The target is the ribosomal silencing factor RsfS from Candidatus Schekmanbacteria, a member of a protein family that damps translation by keeping ribosomal subunits apart. The site on it spans beta strands, helices and loops, mixing hydrophobic side chains with polar and acidic ones.

Target sequence: MQAVQFALDKKAEEPVVFDVRKFTSIADYFFICHGNSDRQVKAITENIIEQFKNTGIKHLSAEGFGQCTWVILDYSDVIVHVFRKEERDYYNLEGLWGDATRVKIATAKKQG

The binder is a 112-residue nanobody, starting from this sequence: EVQLVESGGGLVQAGGSLRLSCVASGIPVSFIILAWYRQPPGNERDWVATIFLGRTDYADSVKGRFTVSRDNAKNTLYLQMNSLEPEDTATYYCWDEERKIWGQGTLVTVSS

Predicted starting complex, target first:
């Protein structure tokens, strides 16, 4: 769940986590969020990368940095999807994985 | 709309090699979970290989002989098949795991 907090620090919107272990062998969890612009997508993505790097964790691979309309970060057990909102709506990964269990995001708002 | 079109099938002698292509439209191949399946005559479709980002996985029966790859500029998924055996005879299909879309298939026949 660290990725969720890293994304929220840069105002990622509508974060969801799917437990996909019963549906694919690719990963355990898909984390999906969006930013409202390509610049916000870039900021969210860079913060996730930097914060994981600070804890000694480096993504295995990544795609989409050039345009930042859909960025995917491969953290092995967790696949992070940072969309621009238009692309999130268009590609509708949430609909594709709608049968997977949504993991409760345990970030109770303490100050907010 | 996402569409997948396979090509490259044909007749090859045992021990030979063949490269199949799957051209995608409507979505970048580098962003999606893609797989190859094959359907031997009279049998069900069997999983062959999966590629997602920089990760690949293979069925035990093809490990060391088959290699999946992709060319992002051509939006194409490849299956390089080496050391072919008659048991590899099948119609090979490209599969978008997330959207549940099959290509039309391409027939590979391996003669002894």
């Amino acid at each position: 769940m660290q990725a969720v907090q890293f994304a929220l620090d840069k105002k990622a919107e509508e974060p969801v986590v799917f437990d996909v272990r019963k549906f694919t062998s690719i990963a355990d969890y898909f984390f999906i969020c969006h930013g409202n612009s390509d610049r916000q997508v870039k900021a969210i993505t860079e913060n996730i990368i930097e914060q994981f790097k600070n804890t000694g964790i480096k993504h295995l691979s990544a795609e989409g940095f050039g345009q930042c309309t859909w960025v995917i970060l491969d953290y092995s057990d967790v696949i992070v999807h940072v969309f621009r909102k238009e692309e999130r709506d268009y590609y509708n990964l949430e609909g594709l994985w709608g049968d997977a269990t949504r993991v409760k995001i345990a970030t109770a708002k303490k100050q907010g | 709309e996402v569409q997948l079109v396979e090509s490259g099938g044909g007749l090859v002698q045992a021990g030979g090699s063949l490269r199949l292509s799957c051209v995608a439209s409507g979505i970048p191949v580098s962003f999606i979970i893609l797989a190859w399946y094959r359907q031997p005559p009279g049998n069900e479709r069997d999983w062959v290989a999966t590629i997602f980002l920089g990760r690949t996985d293979y069925a035990d029966s093809v490990k060391g002989r088959f290699t999946v790859s992709r060319d992002n500029a051509k939006n194409t998924l490849y299956l390089q098949m080496n050391s072919l055996e008659p048991e590899d005879t099948a119609t090979y299909y490209c599969w978008d795991e997330e959207r549940k879309i099959w290509g039309q298939g391409t027939l590979v026949t391996v003669s002894s």

Residues are numbered sequentially along each chain, not by an antibody scheme. Every structure and binding outcome here is a computational prediction, not an experimental measurement.

## Design 1: F31K+G54S

In the binder, Phe31 of CDR1 rests against target Glu63, Gly64, Trp70 and Ile72, while Gly54 of CDR2 grazes target Ser61. Does F31K+G54S improve the modelled fit?

Result: Yes, predicted binding improves, and both substitutions are kept. Lys31 loses the Gly64 contact but adds a hydrogen bond to the backbone of target Trp70. Ser54 hydrogen-bonds to target Ser61, and binder Pro28 now meets Trp70. Either new bond may help, but the credit cannot be divided.

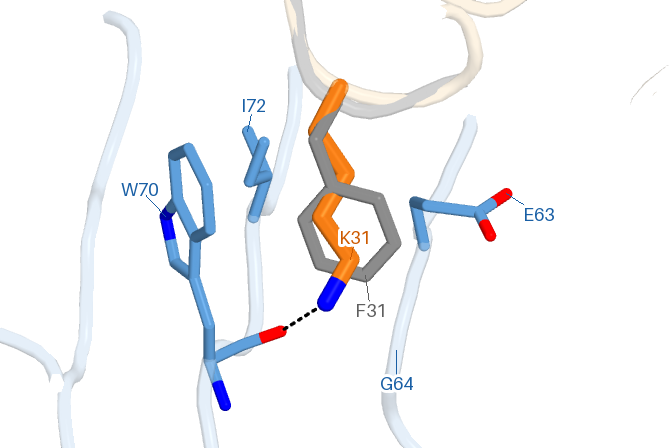
F31K beside target Glu63, Gly64, Trp70 and Ile72, with the old side chain gray, the new one orange and target residues blue. The close-ups each come from a single predicted structure, whose polar contacts are dashed; the discussion ignores those that don't recur across predictions.

## Design 2: F52L

Binder Phe52, in CDR2, lies against target Ile26 and Ile79. Does predicted binding get worse or better with F52L?

Result: Better, most likely, and the substitution is carried forward. Leu52 keeps both partners and reaches target Phe30. Binder Ile33 gains contacts with target Thr24 and Trp97, and binder Thr50 with target Ile26. The smaller side chain may let its neighbors settle closer.

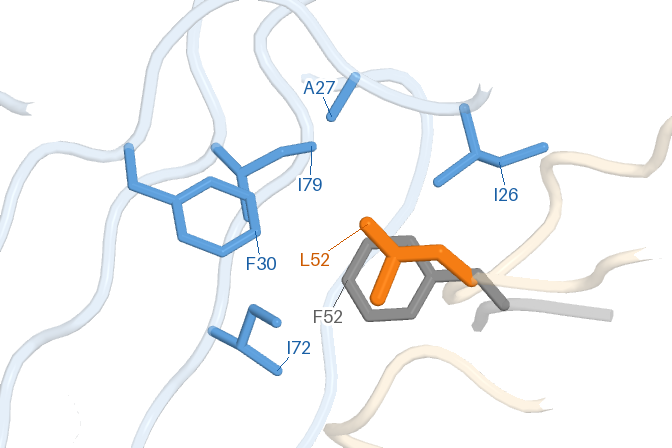
F52L among target Ile26, Phe30, Ile72 and Ile79.

## Design 3: I33R

Binder Ile33, in CDR1, sits among target Thr24, Ile26, Phe30 and Trp97. Is the I33R variant predicted to bind less well than the best design so far?

Result: Yes, far less well, so Ile33 stays. No reliable arrangement of the complex emerges. A long, charged arginine probably suits this largely hydrophobic patch poorly.

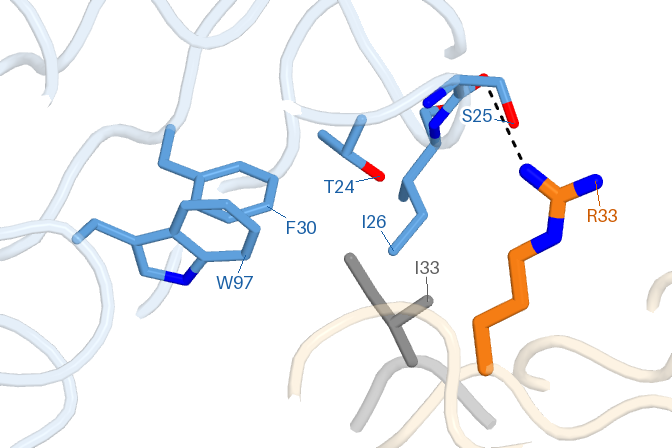
I33R with target Thr24, Ile26, Phe30 and Trp97.

## Design 4: S54P

Binder Ser54 forms a hydrogen bond with target Ser61. What does S54P do to the predicted interaction?

Result: It loosens it greatly, and serine is retained. The binder cannot be placed with confidence. Proline removes the hydroxyl and restricts the backbone, which may distort CDR2.

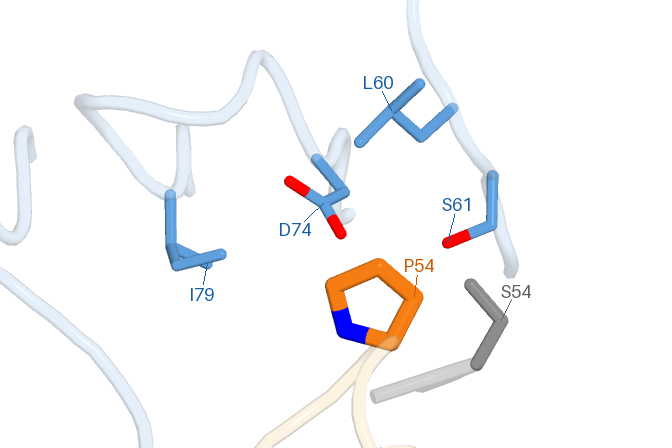
S54P laid onto the earlier design's pose, near target Leu60, Ser61, Asp74 and Ile79.

## Design 5: L53Y

Binder Leu53, in CDR2, touches Glu63, Ile72, Asp74 and Ile79 on the target's strands. Is predicted binding enhanced by L53Y?

Result: No, it is sharply diminished, and Leu53 remains. There is no trustworthy structure to inspect, but tyrosine's ring may be too bulky for the space against the strands.

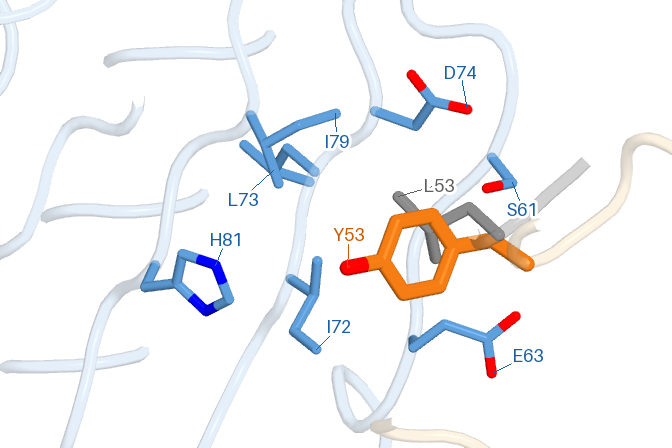
L53Y facing target Glu63, Ile72, Asp74 and Ile79.

## Design 6: I27F

Binder Ile27, in CDR1, only brushes target Tyr91 at this stage. Does I27F weaken or strengthen the binder's predicted grip?

Result: It weakens it and is dropped. Phe27 makes fuller contact with Tyr91, but binder Leu53 leaves target Ile79, and the hydrogen bonds from binder Ser54 to target Ser61 and from binder Glu98 to target Trp97 disappear. Making room for the ring seems to disturb the wider interface.

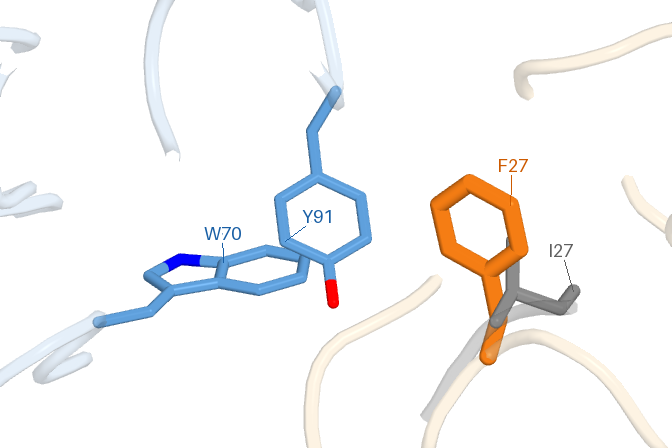
I27F next to target Trp70 and Tyr91.

## Design 7: K31Y

Binder Lys31 lies along target Glu63, Trp70 and Ile72 and hydrogen-bonds to the Trp70 backbone. Does K31Y improve complementarity at the interface?

Result: No, predicted binding worsens, so lysine stays. Tyr31 preserves those interactions and adds target Gly64, but binder Pro28 loses target Trp70 and Tyr91, and binder Leu53 loses target Ile79. A slender, flexible chain may fit here more easily than a ring.

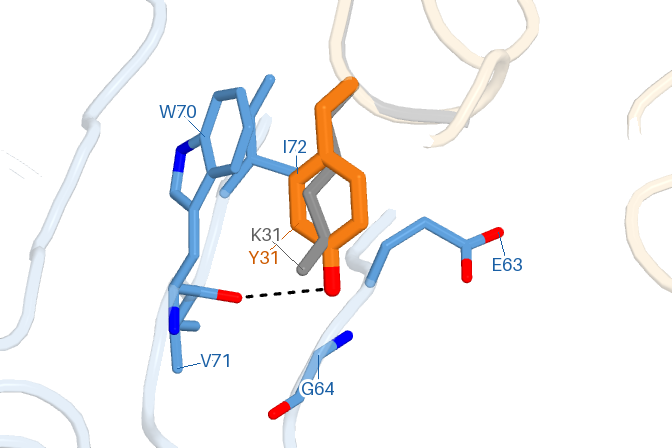
K31Y against target Glu63, Gly64, Trp70 and Ile72.

## Design 8: I33L

Binder Ile33 contacts target Thr24, Ile26, Phe30 and Trp97, and leucine offers the same atoms branched differently. Is binding expected to get worse or better with I33L?

Result: Worse, most likely, and isoleucine is kept. Leu33 misses target Phe30, and binder Glu97 loses its hydrogen bond to target Thr24. This patch appears to depend on shape as well as hydrophobicity.

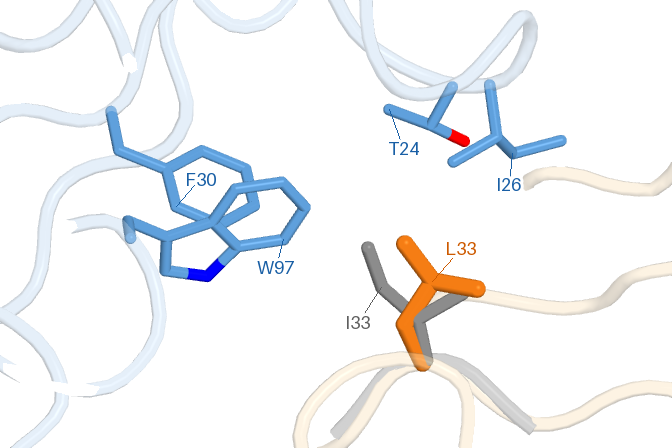
I33L amid target Thr24, Ile26, Phe30 and Trp97.

## Design 9: L52I+E97M

Binder Leu52 meets target Ile26, Phe30 and Ile79, while binder Glu97, in CDR3, hydrogen-bonds to target Thr24. Does the L52I+E97M variant bind less well in the prediction than the best design so far?

Result: Yes, much less well, and neither substitution is kept. The binder's placement is too uncertain to show contacts. Methionine gives up the carboxylate and isoleucine moves a branch toward the backbone, so either could be responsible.

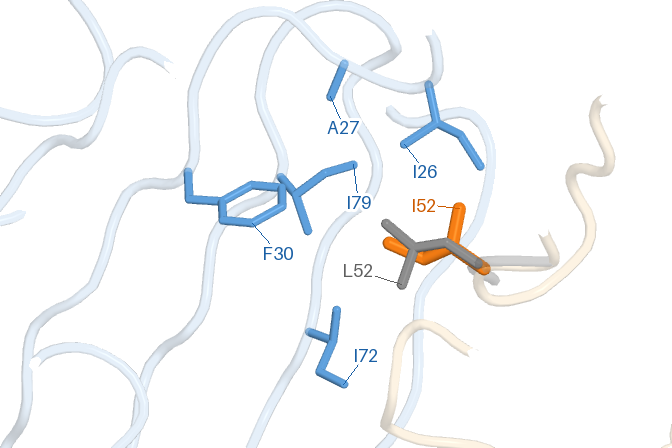
The L52I substitution near target Ile26, Phe30, Ile72 and Ile79.

## Design 10: S30H

Binder Ser30, in CDR1, leans on target Glu63. What does S30H do to the modelled interaction?

Result: Nothing notable; the interaction holds, and the best design so far keeps serine. His30 still touches Glu63. Binder Arg55 loses packing against target Asp74, and the hydrogen bonds from binder Ser54 and Asn72 to target Ser61 and Glu63, respectively, vanish. The contacts do not explain why the outcome is level.

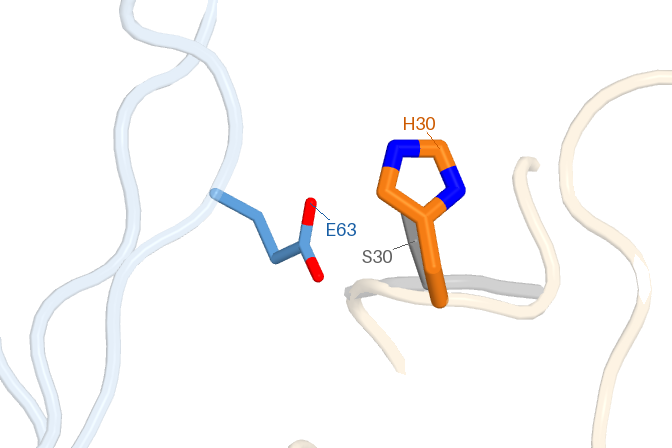
S30H beside target Glu63.

## Design 11: E98Y

Binder Glu98, in CDR3, rests against target Trp97 and hydrogen-bonds to it. Is computed binding enhanced by E98Y?

Result: No, it is greatly diminished, and Glu98 stays. Tyr98 contacts target Phe30, His81, Leu93 and Trp97, with a hydrogen bond to His81, and binder Arg99 bonds to the backbone of target Tyr91. However, the bond to Trp97 is gone, and binder Leu53 and Arg55 part from target Ile79. Those losses may outweigh the gains, though they hardly explain so large a drop.

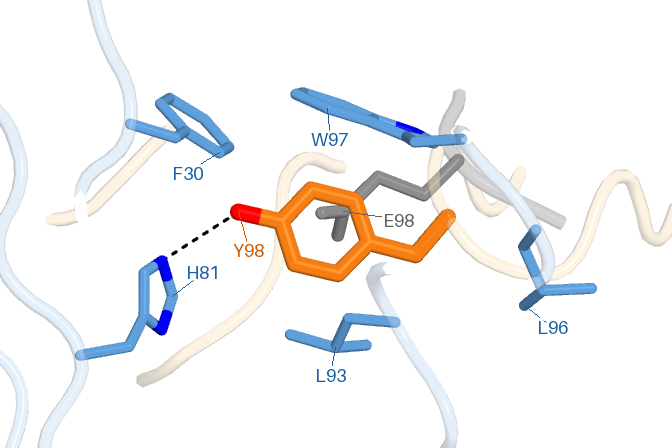
E98Y among target Phe30, His81, Leu93, Leu96 and Trp97.

## Design 12: S30G

Binder Ser30 still touches target Glu63, and glycine would remove its side chain. Does S30G weaken or strengthen the modelled grip?

Result: It strengthens it, and Gly30 joins the best design so far. Glycine only skims Glu63, so added contact does not explain the gain. It may relieve crowding or let CDR1 adopt a more comfortable backbone shape.

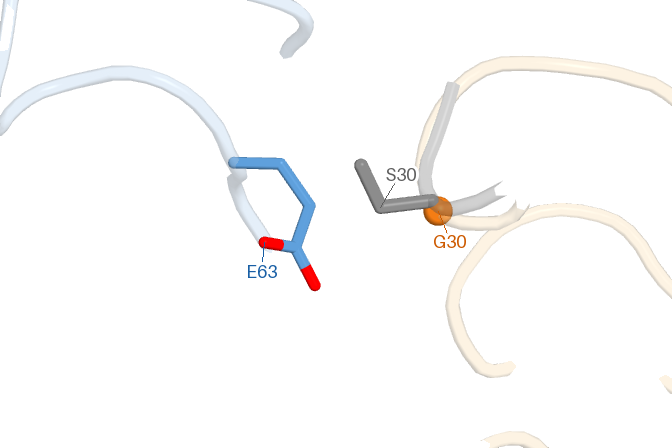
S30G next to target Glu63.

## Design 13: S54R+D57K

In the binder's CDR2, Ser54 now makes only marginal contact with target Ser61, as does Asp57 with target Ser25 and Ile26. Does S54R+D57K improve the match between the surfaces?

Result: Yes, predicted binding improves, and both substitutions are carried forward. Arg54 lies against Ser61, while Lys57 contacts Ser25 and Ile26 and hydrogen-bonds to the Ser25 backbone. Longer reach and positive charge near an acidic site could both help, but neither substitution is tested alone.

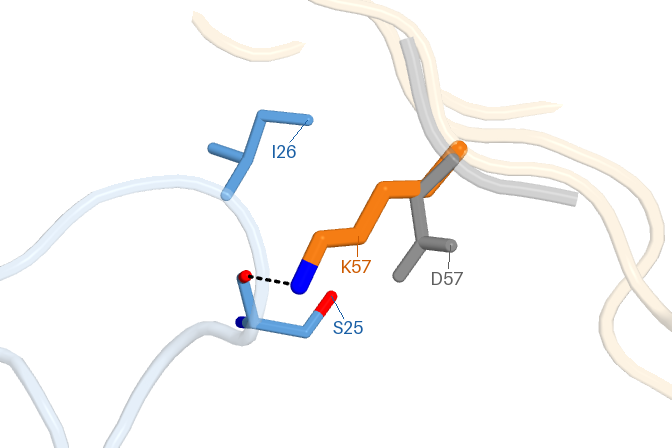
The D57K substitution with target Ser25 and Ile26.

## Design 14: L52F+E98Q

Binder Leu52 now touches target Ile26 and Ile79, and binder Glu98 still hydrogen-bonds to target Trp97. Is L52F+E98Q expected to bind less well than the best design so far?

Result: Yes, far less well, and the pair is discarded. Phe52 keeps the same partners, while Gln98 touches Trp97 without the hydrogen bond. Binder Lys31, Ile33 and Arg55 lose packing against target Glu63, Thr24 and Ser76, respectively. Design 2 suggests that phenylalanine costs something, and the missing bond may add to that.

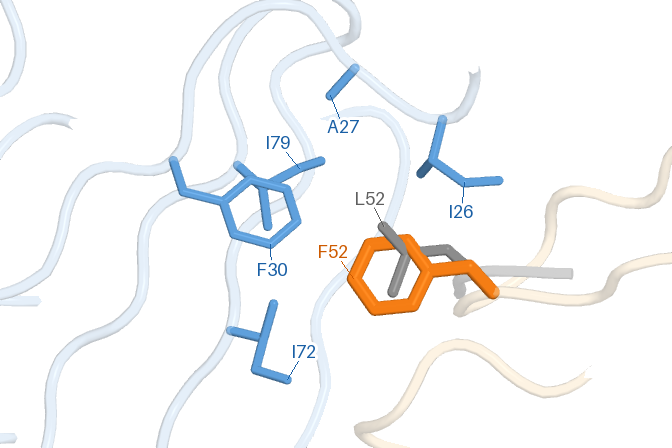
The L52F substitution among target Ile26, Phe30, Ile72 and Ile79.

## Design 15: T50D

Binder Thr50, in CDR2, sits against target Ile26. Does the T50D variant have weaker predicted binding than the best design so far?

Result: Yes, weaker, so threonine remains. Asp50 still touches Ile26, and the contacts alone offer no explanation. Shielding a carboxylate from water beside a hydrophobic residue is a plausible cost.

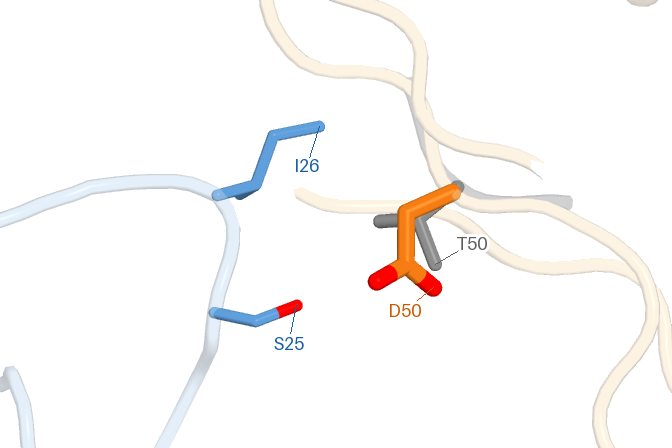
T50D near target Ser25 and Ile26.

## Design 16: K31R+L52F

Binder Lys31 contacts target Glu63, Trp70 and Ile72, and binder Leu52 contacts target Ile26 and Ile79. What does K31R+L52F do to the computed interaction?

Result: It loosens it severely, and neither change is adopted. Arg31 keeps the hydrogen bond to the Trp70 backbone but loses Glu63, while Phe52 retains leucine's partners. Binder Ile33, Arg55 and Lys57 lose packing against target Thr24, Ser76 and Ser25, respectively. The overlap with Design 14 suggests that Phe52 holds its neighbors away, although Arg31 may contribute.

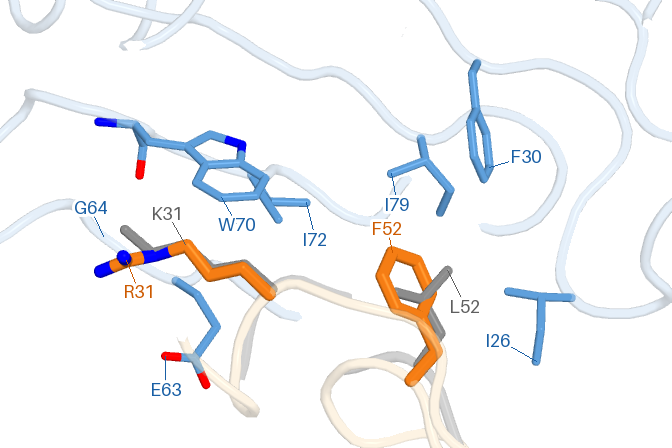
K31R+L52F with target Ile26, Glu63, Trp70, Ile72 and Ile79.

## Design 17: K31R+L53A

Binder Lys31 and Leu53 both touch target Glu63 and Ile72, with the lysine also reaching target Trp70 and the leucine target Asp74. Is modelled binding enhanced by K31R+L53A?

Result: No, it is diminished, and both old residues stay. Arg31 reproduces lysine's interactions and binder Ile27 gains target Tyr91, but Ala53 gives up leucine's partners and merely grazes target Ser61. That lost packing is a likely cause, though the pair does not isolate it.

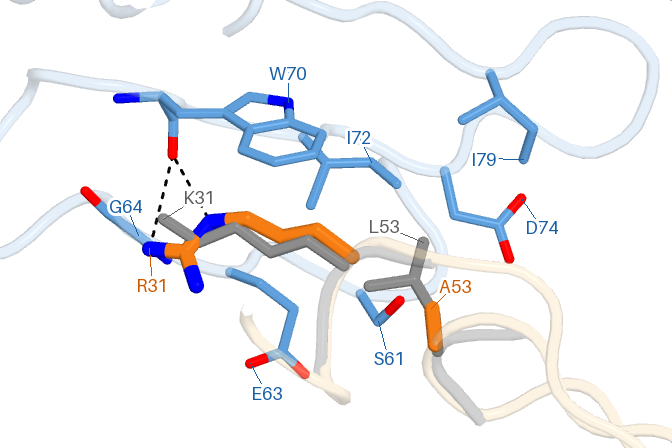
K31R+L53A beside target Ser61, Glu63, Trp70, Ile72 and Asp74.

## Design 18: L52I

Binder Leu52 rests on target Ile26 and Ile79. Does L52I alone weaken or strengthen the predicted grip?

Result: It weakens it greatly, and leucine is retained. Ile52 adds target Ile72 and binder Ile33 regains target Phe30, yet the hydrogen bonds from binder Asn72 to target Glu63 and from binder Glu98 to target Trp97 break. Branching next to the backbone may shift how the binder sits. This substitution could also be enough to explain Design 9.

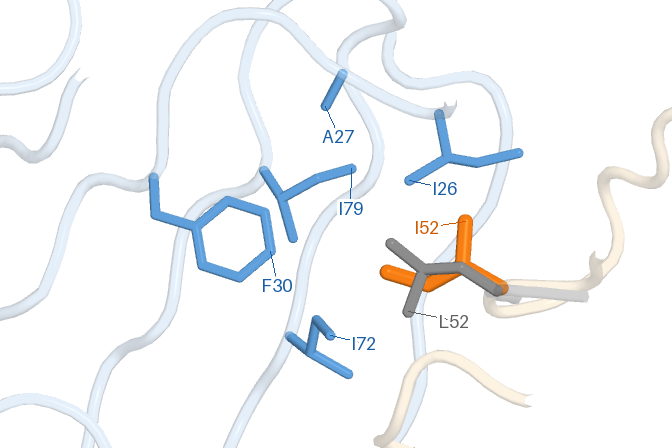
L52I against target Ile26, Phe30, Ile72 and Ile79.

## Design 19: R54P

Binder Arg54 lies against target Ser61. Does R54P improve complementarity with the target?

Result: No, predicted binding becomes far worse, and arginine stays. As in Design 4, no dependable complex is obtained. Since glycine, serine and arginine are all accommodated here, proline's backbone constraint is the likely problem.

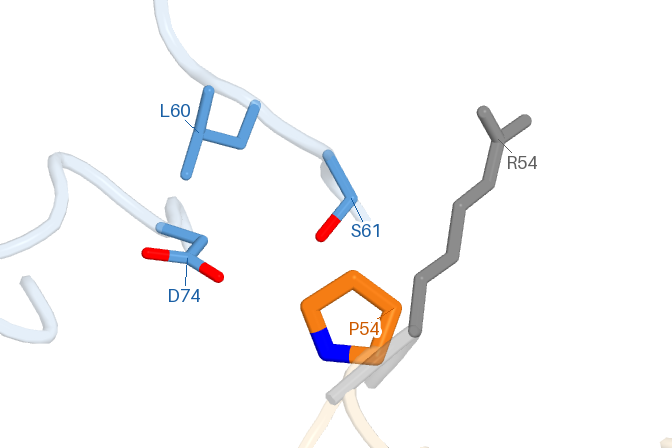
R54P laid onto the earlier design's pose, near target Leu60, Ser61 and Asp74.

## What this target wants from a binder

The best design overall is Design 13, which carries S30G+F31K+F52L+G54R+D57K relative to the start. It is predicted to bind far better than the starting nanobody, with moderate confidence in the modelled interface.

Final sequence: EVQLVESGGGLVQAGGSLRLSCVASGIPVGKIILAWYRQPPGNERDWVATILLRRTKYADSVKGRFTVSRDNAKNTLYLQMNSLEPEDTATYYCWDEERKIWGQGTLVTVSS

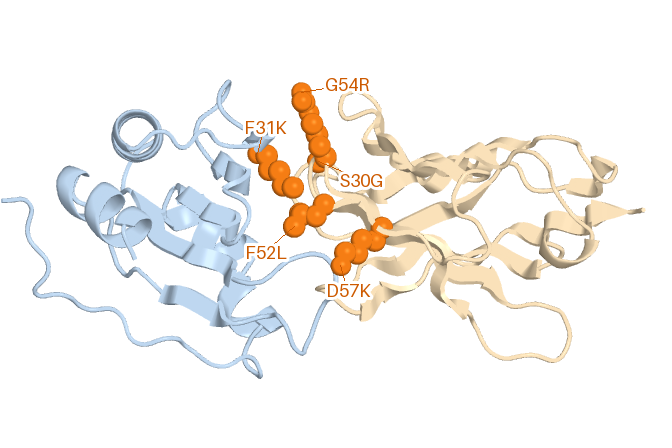
The final complex, with the target pale blue, the binder pale orange and side chains that differ from the start shown as orange spheres.

The predictions favor a hydrophobic center of precisely shaped aliphatic side chains. Binder Ile33 meets target Thr24, Ile26 and Trp97; binder Leu52 meets target Ile26 and Ile79; and binder Leu53 meets target Glu63, Ile72 and Asp74. At binder position 50, also beside target Ile26, neutral threonine is preferred to aspartate.

Around that center, they favor long, positively charged side chains in positions that hydrogen-bond to the target's backbone. Binder Lys31 bonds to target Trp70, binder Lys57 to target Ser25, and binder Arg55, which is never varied, to target Ile26 and Ser76, alongside a salt bridge to target Asp74. Binder Glu97 and Glu98 supply hydrogen bonds to target Thr24 and Trp97, respectively. Glycine is favored at binder position 30, and serine or arginine suits position 54.

On the binder, the predictions argue against proline at 54, arginine at 33, and the aromatic rings tried at 27, 31, 52, 53 and 98. Even exchanging leucine and isoleucine at 33 or 52 is costly. Extra contact at one position often comes with losses elsewhere, so the predictions favor substitutions that leave the surrounding packing and hydrogen bonds intact.